# Fitting an antibody Fv to a cyanovirin-N domain

The target is a cyanovirin-N domain-containing protein from the fungal order Mycosphaerellales, and the sequence here may be one domain of it. The binder is an antibody Fv with a heavy chain (HC) and a light chain (LC), each numbered sequentially.

Target sequence: MAGNFHGSSRNVYLDGRSTLVAECADVNGHHHRTAIDLNDCLTNTNGSLHWARGGNFAASARHIQLFDNGNGLEAELGDGRGGWKHNRINLNERISNDNGRLVML

Starting design: VH: EVQLQQSGAELVRPGASVKLSCTTSGFTGTLLFVHWVKQRPEQGLEWIGRLITVSKNTKYDPKFQGKATITVDTSSNTAYLHLSSLTSEDTAVYYCDGEFEGSVFSYWGPGTSVTVSS VL: DIVMTQSPSSLTVTTGEKVTMTCKSSQSIVDSKDGVNYLTWYQQKPGQSPKLLIYWASTRASGVPDRFTGSGSGTDFTLSISGVQAEDLAVYYCQNDYRTPYTFGAGTKLELK

Here is the predicted structure of the unmutated complex.
């Protein structure tokens, strides 16, 4: 756990339902526009949001938005039984700035 | 060094469709953002839309909603612009403008001329 | 949608003169958190593709001569060319690079006398 992308990024927003866009500083302090698809990063397990490559969380989510200036993602996740559970996740747990590029650790 | 290549000139009839391509040469970096821009003869630049390659999410200027569709083949670093229901108003040069991983630069292709005539 | 208004539509000057042109956005294109102005300038020489000149209102792209200066904030932006050269004959476009649609201004055509 050492993502911490937000500390070296600016203009953080969600494009569409799952695309995280930011301007991330490189090792020389120059910012680069970059994006990562959170559908490649997160999954819904029985109404709970978890880190998983290729998890495609948005397919069973609604009210997807960033919070805390883009440090976090929140959504309501389907539980597979007709119910919806509210979830929050700190994107800094696994999303990192690798020399101006958004990556998942 | 990144250079973009665009497909050749098109002469098409009204009502037809056309698919234009934009691909890299000389550098194998990852295309992150691709924009398409229209320029009618002796006119200014019009932003058509943009695709984010990692998610394939698109945004368009409302004027081009329903007219233009942007797609990408990430395995070949090739972006496409599909234009439908062509009219004389679609006669223009169409530029791709790409942004690559680790770059703040805008890299423009040479443009593709599309002529719509009966 | 953000409308970009450029003025003047054309300029005729002699080499060595200073040129100033403006671009106004119908809405602020500065991000209040980072203070960055998302305004891009392009140069299009006759018969060529547009070329990136200045981004974030005032940062020159690689290879752009020091005579090109971008300035301004919020809604009011200026491109200046100190000591215009013959190769500066072009149309200059501004673009909103903040949020979609990324609209262009109509351009300012620079002609040499």
């Amino acid at each position: 756990m050492a993502g911490n992308f937000h500390g070296s990024s600016r203009n953080v927003y969600l494009d569409g339902r799952s695309t995280l866009v930011a301007e991330c500083a490189d090792v020389n302090g120059h910012h680069h526009r970059t994006a990562i698809d959170l559908n490649d990063c997160l999954t819904n397990t029985n109404g709970s949001l978890h880190w998983a490559r290729g998890g495609n969380f948005a397919a069973s989510a609604r009210h997807i938005q960033l919070f805390d200036n883009g440090n976090g993602l929140e959504a309501e996740l389907g539980d597979g039984r007709g119910g919806w559970k509210h979830n929050r996740i700190n994107l800094n747990e696994r999303i990192s700035n690798d020399n101006g590029r958004l990556v998942m650790l | 060094e990144v250079q973009l290549q665009q497909s050749g000139a098109e002469l098409v009839r009204p009502g037809a469709s056309v698919k234009l391509s934009c691909t890299t040469s000389g550098f194998t970096g990852t295309l992150l953002f691709v924009h398409w821009v229209k320029q009618r003869p002796e006119q200014g630049l019009e932003w058509i839309g943009r695709l984010i390659t990692v998610s394939k999410n698109t945004k368009y200027d409302p004027k081009f909603q329903g007219k233009a569709t942007i797609t990408v083949d990430t395995s070949s670093n090739t972006a496409y612009l599909h234009l439908s229901s062509l009219t004389s108003e679609d006669t223009a040069v169409y530029y791709c403008d790409g942004e690559f991983e680790g770059s703040v630069f805008s890299y423009w292709g040479p443009g593709t001329s599309v002529t719509v005539s009966s | 949608d953000i409308v970009m208004t450029q003025s003047p539509s054309s300029l005729t000057v002699t080499t060595g003169e200073k040129v100033t042109m403006t671009c106004k956005s119908s809405q602020s294109i500065v991000d209040s958190k980072d203070g960055v102005n998302y305004l891009t300038w392009y140069q299009q020489k006759p018969g060529q593709s547009p070329k990136l000149l200045i981004y974030w209102a005032s940062t020159r792209a690689s290879g752009v001569p020091d005579r090109f200066t971008g300035s301004g904030s919020g809604t009011d932006f200026t491109l200046s060319i100190s000591g215009v050269q013959a190769e500066d004959l072009a149309v200059y476009y501004c673009q909103n690079d903040y949020r979609t649609p990324y609209t262009f201004g109509a351009g300012t055509k620079l002609e040499l006398k």

The site lies mostly on the target's strands, including D15, T19, V21, E23, the stretch from H31 to D37, and R101. Target loops add R10, N11, G16 and N69.

Every structure described here, and every gain, loss or lack of change in binding, is computed rather than measured. Each mutant is made from and compared with the current lead, which at first is the starting design.

## Target H32–T34, T19 and the R10 loop

Should HC L32V/S103H go into the affinity-maturation round?

Result: No; it is predicted to undermine binding severely. In the current lead, HC L32 grazes target R33 and T34, and HC S103 makes a backbone hydrogen bond to target H32. The mutant cannot be placed reliably on the target, so its contacts are unknown. The shorter valine or the bulkier histidine could be responsible.

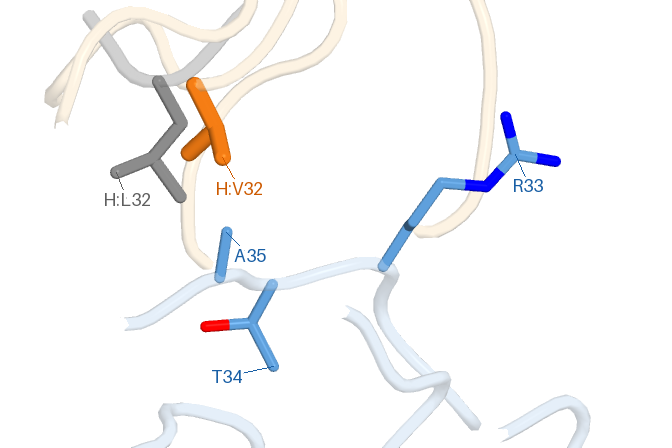
HC L32V beside target R33, T34 and A35, with the old side chain gray, the new one orange and target residues blue. Only one of the repeated predictions is pictured each time, with dashes for its possible hydrogen bonds; a bond that most other predictions lack is treated as absent in the text.

Does HC S55P with LC D34Y make this Fv a weaker binder?

Result: Yes, a far weaker binder in the prediction. HC S55 hydrogen-bonds to target T19 and rests against T19 and D37. LC D34 lies against target R10, near the like charge of target E23. Tyrosine would remove that repulsion but add bulk, while proline lacks serine's hydroxyl and constrains the backbone. No dependable structure emerges to show which matters.

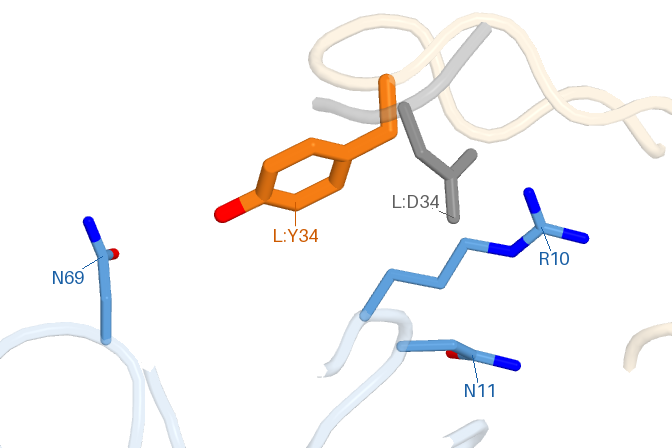
LC D34Y, overlaid on the earlier design's pose, near target R10, N11 and N69.

Could HC S103D give the binder a tighter hold on the target?

Result: No, the modelled hold is looser. HC S103 bonds to target H32 through its backbone, which aspartate could do in principle, but the mutant's binding position is uncertain. The added charge may disturb how this loop sits.

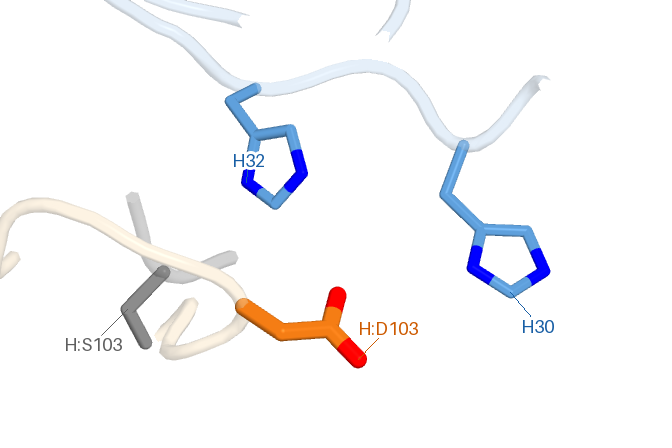
HC S103D beside target H30 and H32.

## Around target D15, N11 and R33

After HC S55F/K59R, does the binder attach better than before?

Result: No, it is expected to attach much less well. Phenylalanine puts a large ring in place of the hydroxyl that bonds to target T19. Arginine keeps the charge with which HC K59 forms a salt bridge to target D15. That makes S55F the likelier culprit, though the mutations are not separated and no trustworthy pose is found.

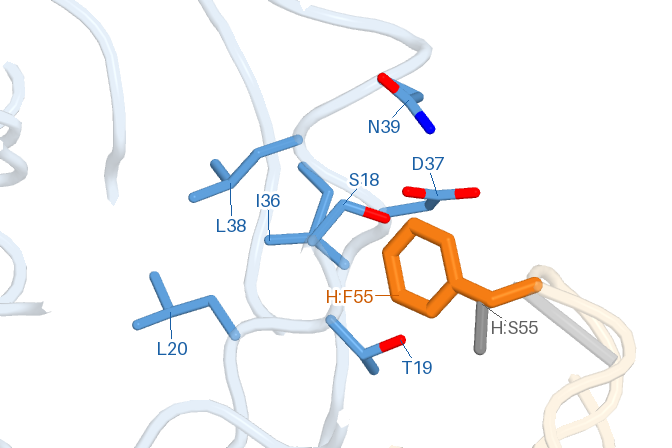
HC S55F, overlaid on the earlier design's pose, among target residues including T19, I36 and D37.

Does the LC D97N/R99S mutant bind more tightly than the current lead does?

Result: No, far less tightly, by prediction. LC D97 forms a salt bridge with target R33, and LC R99 hydrogen-bonds to target N11. The new contacts are unresolved. Asparagine keeps aspartate's shape without its charge, so losing the salt bridge is a plausible cause, although the short serine may contribute.

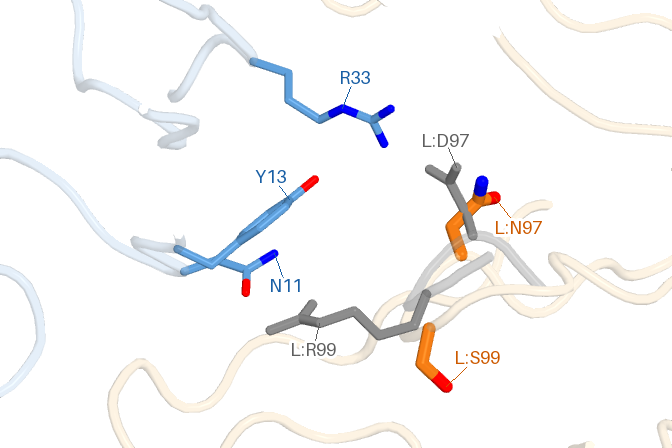
LC D97N/R99S with target N11, Y13 and R33.

Would you expect LC R99D/Y102S to destabilise the complex?

Result: Yes, the modelled complex is greatly destabilised. Aspartate reverses the charge of the residue that bonds to target N11, and serine removes a ring that just reaches target Y13. These modest contacts do not readily explain so large a loss, and the mutant has no clear binding mode to inspect.

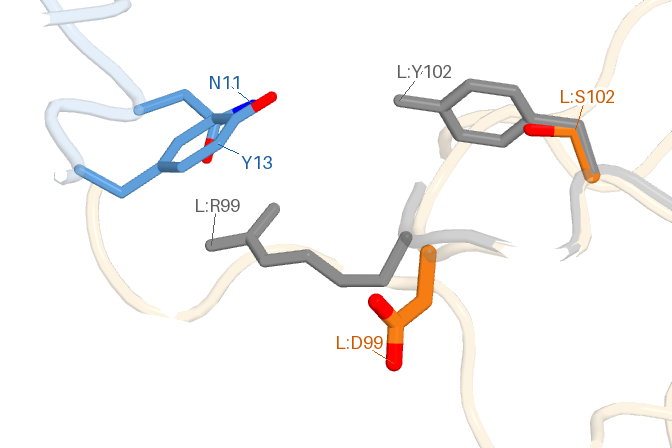
LC R99D/Y102S, overlaid on the earlier design's pose, near target N11 and Y13.

Does HC F33I belong in the affinity-maturation round?

Result: No; it sharply undermines predicted binding. HC F33 lies against target R33 and T34, whereas the isoleucine mutant finds no convincing placement. Both side chains are hydrophobic, so the size or flat face of the ring probably matters. Aromatic rings often suit packing against arginine.

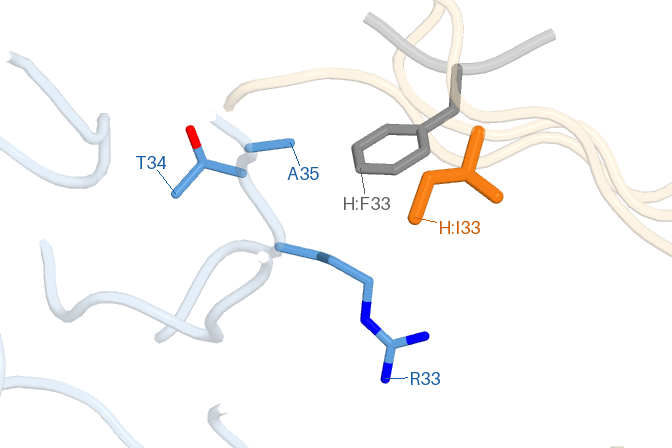
HC F33I beside target R33, T34 and A35.

Might HC G102W with LC V36I make this a weaker binder?

Result: Yes, it is computed to be much weaker. HC G102 skims target H32, and LC V36 sits against target R10. Both mutations add bulk, and tryptophan also takes away glycine's backbone freedom. Crowding or loop distortion is plausible, but there is no reliable structure to confirm either.

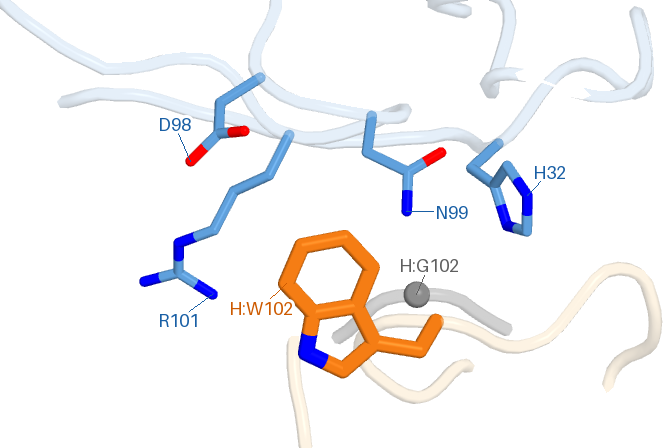
HC G102W with target H32, D98, N99 and R101.

Could LC Y102E tighten the binder's hold on the target?

Result: Yes, a tighter hold is predicted, and this mutant becomes the current lead. The tyrosine brushes target Y13, while the glutamate lightly touches target R33 instead. No new salt bridge appears, but extra negative charge near that arginine may be favorable even at a distance.

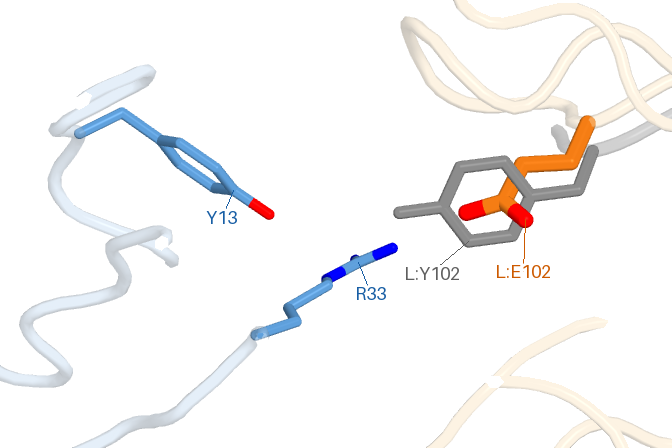
LC Y102E with target Y13 and R33.

## The target strands at T19 and T34

With HC L32R/I52L, does the binder attach better?

Result: No, it attaches far less well in the model. In the current lead, HC L32 rests on target T34, and HC I52 fits against target D15 and T19. Arginine would bring positive charge near target R33, and leucine branches differently from isoleucine. Either could spoil the fit, but the mutant's pose is too uncertain to tell.

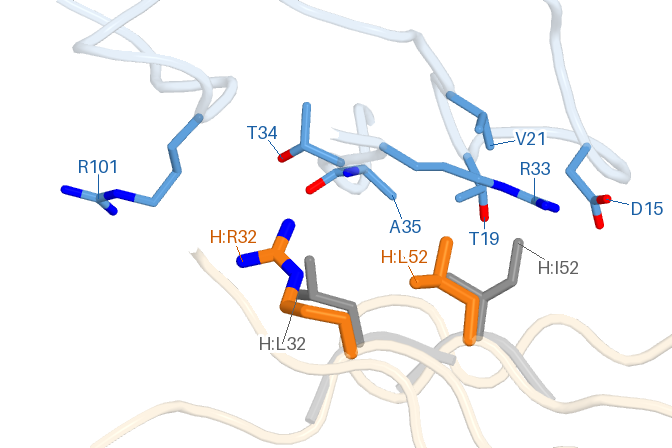
HC L32R/I52L, overlaid on the earlier design's pose, with target residues including D15, T19, R33 and T34.

Does the HC S55T mutant bind more tightly than the current lead?

Result: No, it is predicted to bind much less tightly. Threonine keeps a hydroxyl that could bond to target T19, yet the mutant settles into no dependable pose. Perhaps its extra methyl group does not fit beside target T19 and D37, or strains the loop. A need for a small, unbranched residue would also fit the mutants containing proline and phenylalanine here.

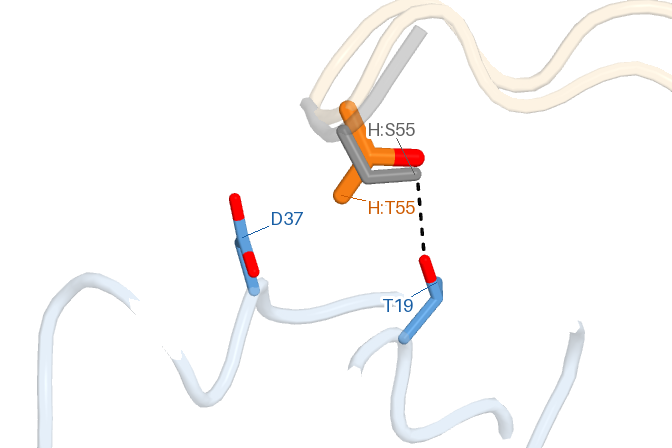
HC S55T beside target T19 and D37.

## The target's N11 loop and the T34 and R101 side

Would you expect LC D31R/R99E to destabilise the binder–target complex?

Result: No, the complex is predicted to be stabilised, and both mutations join LC Y102E in the current lead. Beforehand, LC D31 and R99 each only graze target N11. Now LC R31 packs against it and hydrogen-bonds to it, while LC E99 has no persistent target contact. Elsewhere, LC Y38 gains a hydrogen bond to target N11, LC W56 meets target E23, and HC K59 regains its salt bridge to target D15, though HC F33 loses contact with target V21. Arginine's reach and hydrogen-bond donors probably suit target N11, but neither mutation is tested alone.

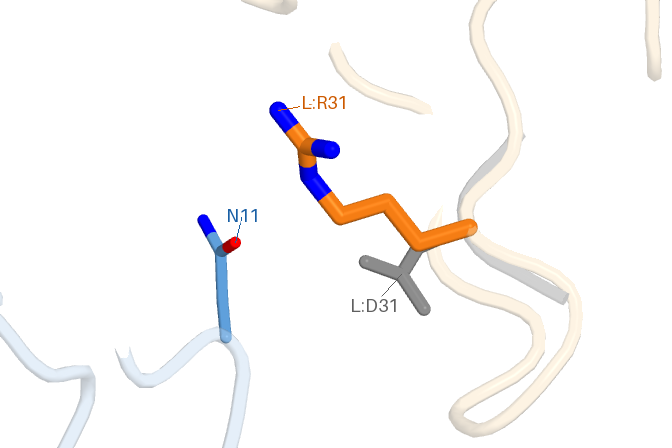
LC D31R beside target N11.

Should HC L32E/E101I be taken into affinity maturation?

Result: Yes; it seems to boost computed binding, and the current lead takes on both mutations. HC L32 makes only glancing contact with target R33, whereas E32 packs against target T34 and hydrogen-bonds to T34 and the backbone of A35. HC I101 replaces a salt bridge to target R101 with packing against the same residue, and HC F33 picks up contacts with target V21 and T34. The new bonds and packing may outweigh the lost charge pair, although each mutation's share is unknown.

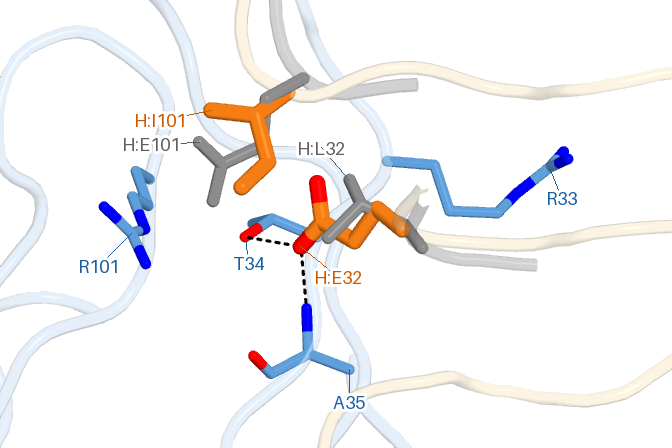
HC L32E/E101I with target R33, T34, A35 and R101.

## Target E23, H32, N69 and N11

Does LC K33S/Y38N leave the Fv a weaker binder?

Result: Yes, a weaker binder is predicted. LC S33 still sits against target N69, as the lysine does. LC Y38 packs against and hydrogen-bonds to both target N11 and E23, but N38 keeps only the bond to N11. The contact of HC S55 with target D37 and the salt bridge from HC K59 to target D15 also disappear. New packing by HC E99, HC F105 and LC R31, on target R33, E23 and Y13 respectively, apparently does not compensate. Losing the tyrosine is the likelier cause, though it is not isolated.

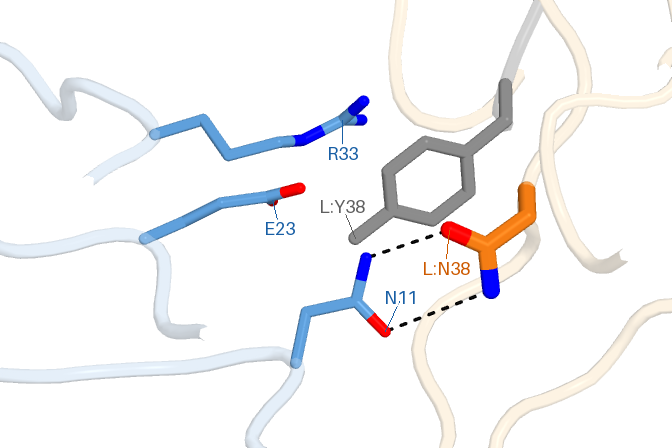
LC Y38N with target N11, E23 and R33.

Could HC S103D, now made in the current lead, give a tighter hold?

Result: No, the predicted hold stays similar, and serine is kept. The backbone hydrogen bond to target H32 gives way to a faint contact. This mutation lowers predicted binding in the starting design, so the lead's added interactions may cushion the loss.

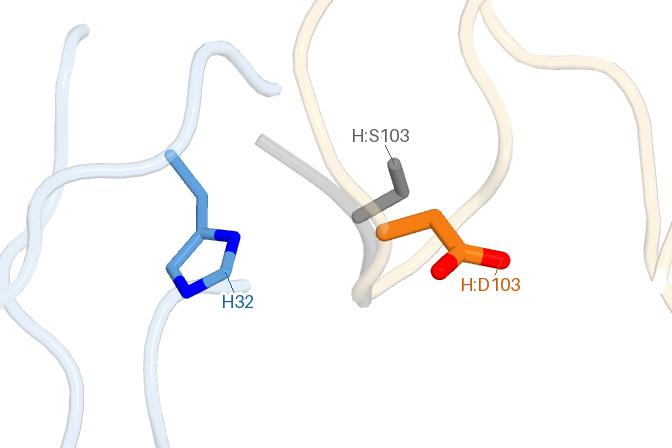
HC S103D beside target H32.

After LC R31L/K33F, does the binder attach to the target better?

Result: No, its modelled attachment is far poorer. Leucine's side chain cannot reproduce the hydrogen bond from LC R31 to target N11, and phenylalanine puts a rigid ring where LC K33 meets target N69. No reliable pose emerges, but two hydrophobic residues probably match this polar patch poorly.

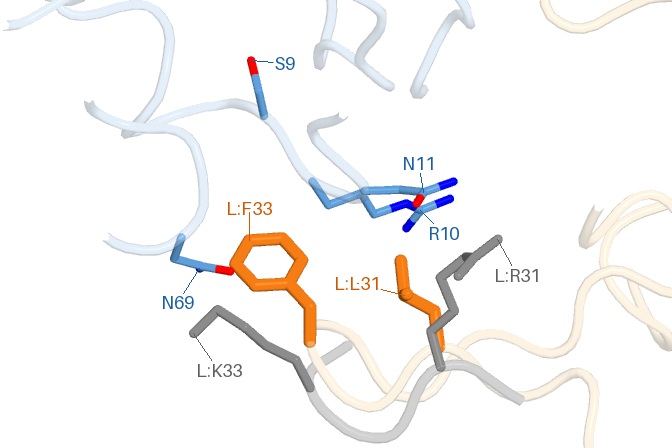
LC R31L/K33F, overlaid on the earlier design's pose, near target S9, R10, N11 and N69.

Does the mutant combining HC F105G and LC R31D bind more tightly than the current lead?

Result: No, far less tightly according to the prediction. Restoring the short aspartate removes the arginine that engages target N11. HC F105 has no lasting target contact, but its ring may support the loop or the pairing of the two chains, which glycine could not. With the mutant's placement unresolved, either mutation may be responsible.

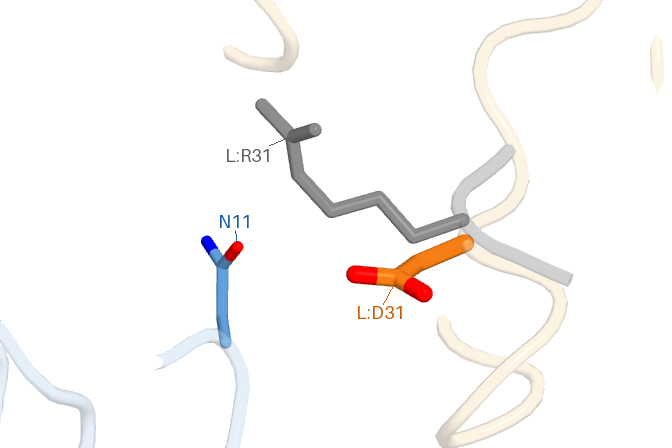
LC R31D beside target N11.

## The whole interface

The best design carries HC L32E/E101I and LC D31R/R99E/Y102E. It is predicted to bind far better than the starting design, and its interface is modelled with confidence.

Final design: VH: EVQLQQSGAELVRPGASVKLSCTTSGFTGTLEFVHWVKQRPEQGLEWIGRLITVSKNTKYDPKFQGKATITVDTSSNTAYLHLSSLTSEDTAVYYCDGEFIGSVFSYWGPGTSVTVSS VL: DIVMTQSPSSLTVTTGEKVTMTCKSSQSIVRSKDGVNYLTWYQQKPGQSPKLLIYWASTRASGVPDRFTGSGSGTDFTLSISGVQAEDLAVYYCQNDYETPETFGAGTKLELK

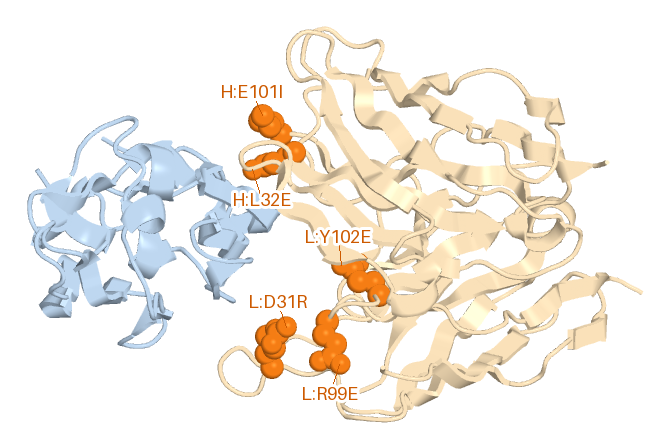
The whole final complex, with the target pale blue, the binder pale orange and side chains that differ from the start as orange spheres.

The predictions favor a binder that answers the target's charges. Target R33 is met by acidic HC E99 and LC D97, with LC E102 nearby, the one improvement traced to a single mutation. Target D15 is met by basic HC R50 and K59 and by hydrogen bonds from HC N57.

Along the strands, they favor an aromatic ring at HC 33 and a small serine at HC 55, with HC I52 and V54 supplying hydrophobic packing. A hydrogen-bonding glutamate at HC 32 is favored together with isoleucine at HC 101. Around target N11 and E23, the preference is for long side chains that both pack and hydrogen-bond: tyrosine at LC 38, and arginine at LC 31, introduced together with glutamate at LC 99.

The predictions argue most directly against HC F33I and S55T, conservative as they look, and show no benefit from aspartate at HC 103. On the less certain evidence of paired mutations, they also discourage neutralising LC D97, shortening LC Y38, enlarging HC G102, removing the ring of HC F105, and placing hydrophobic residues opposite target N11 and N69.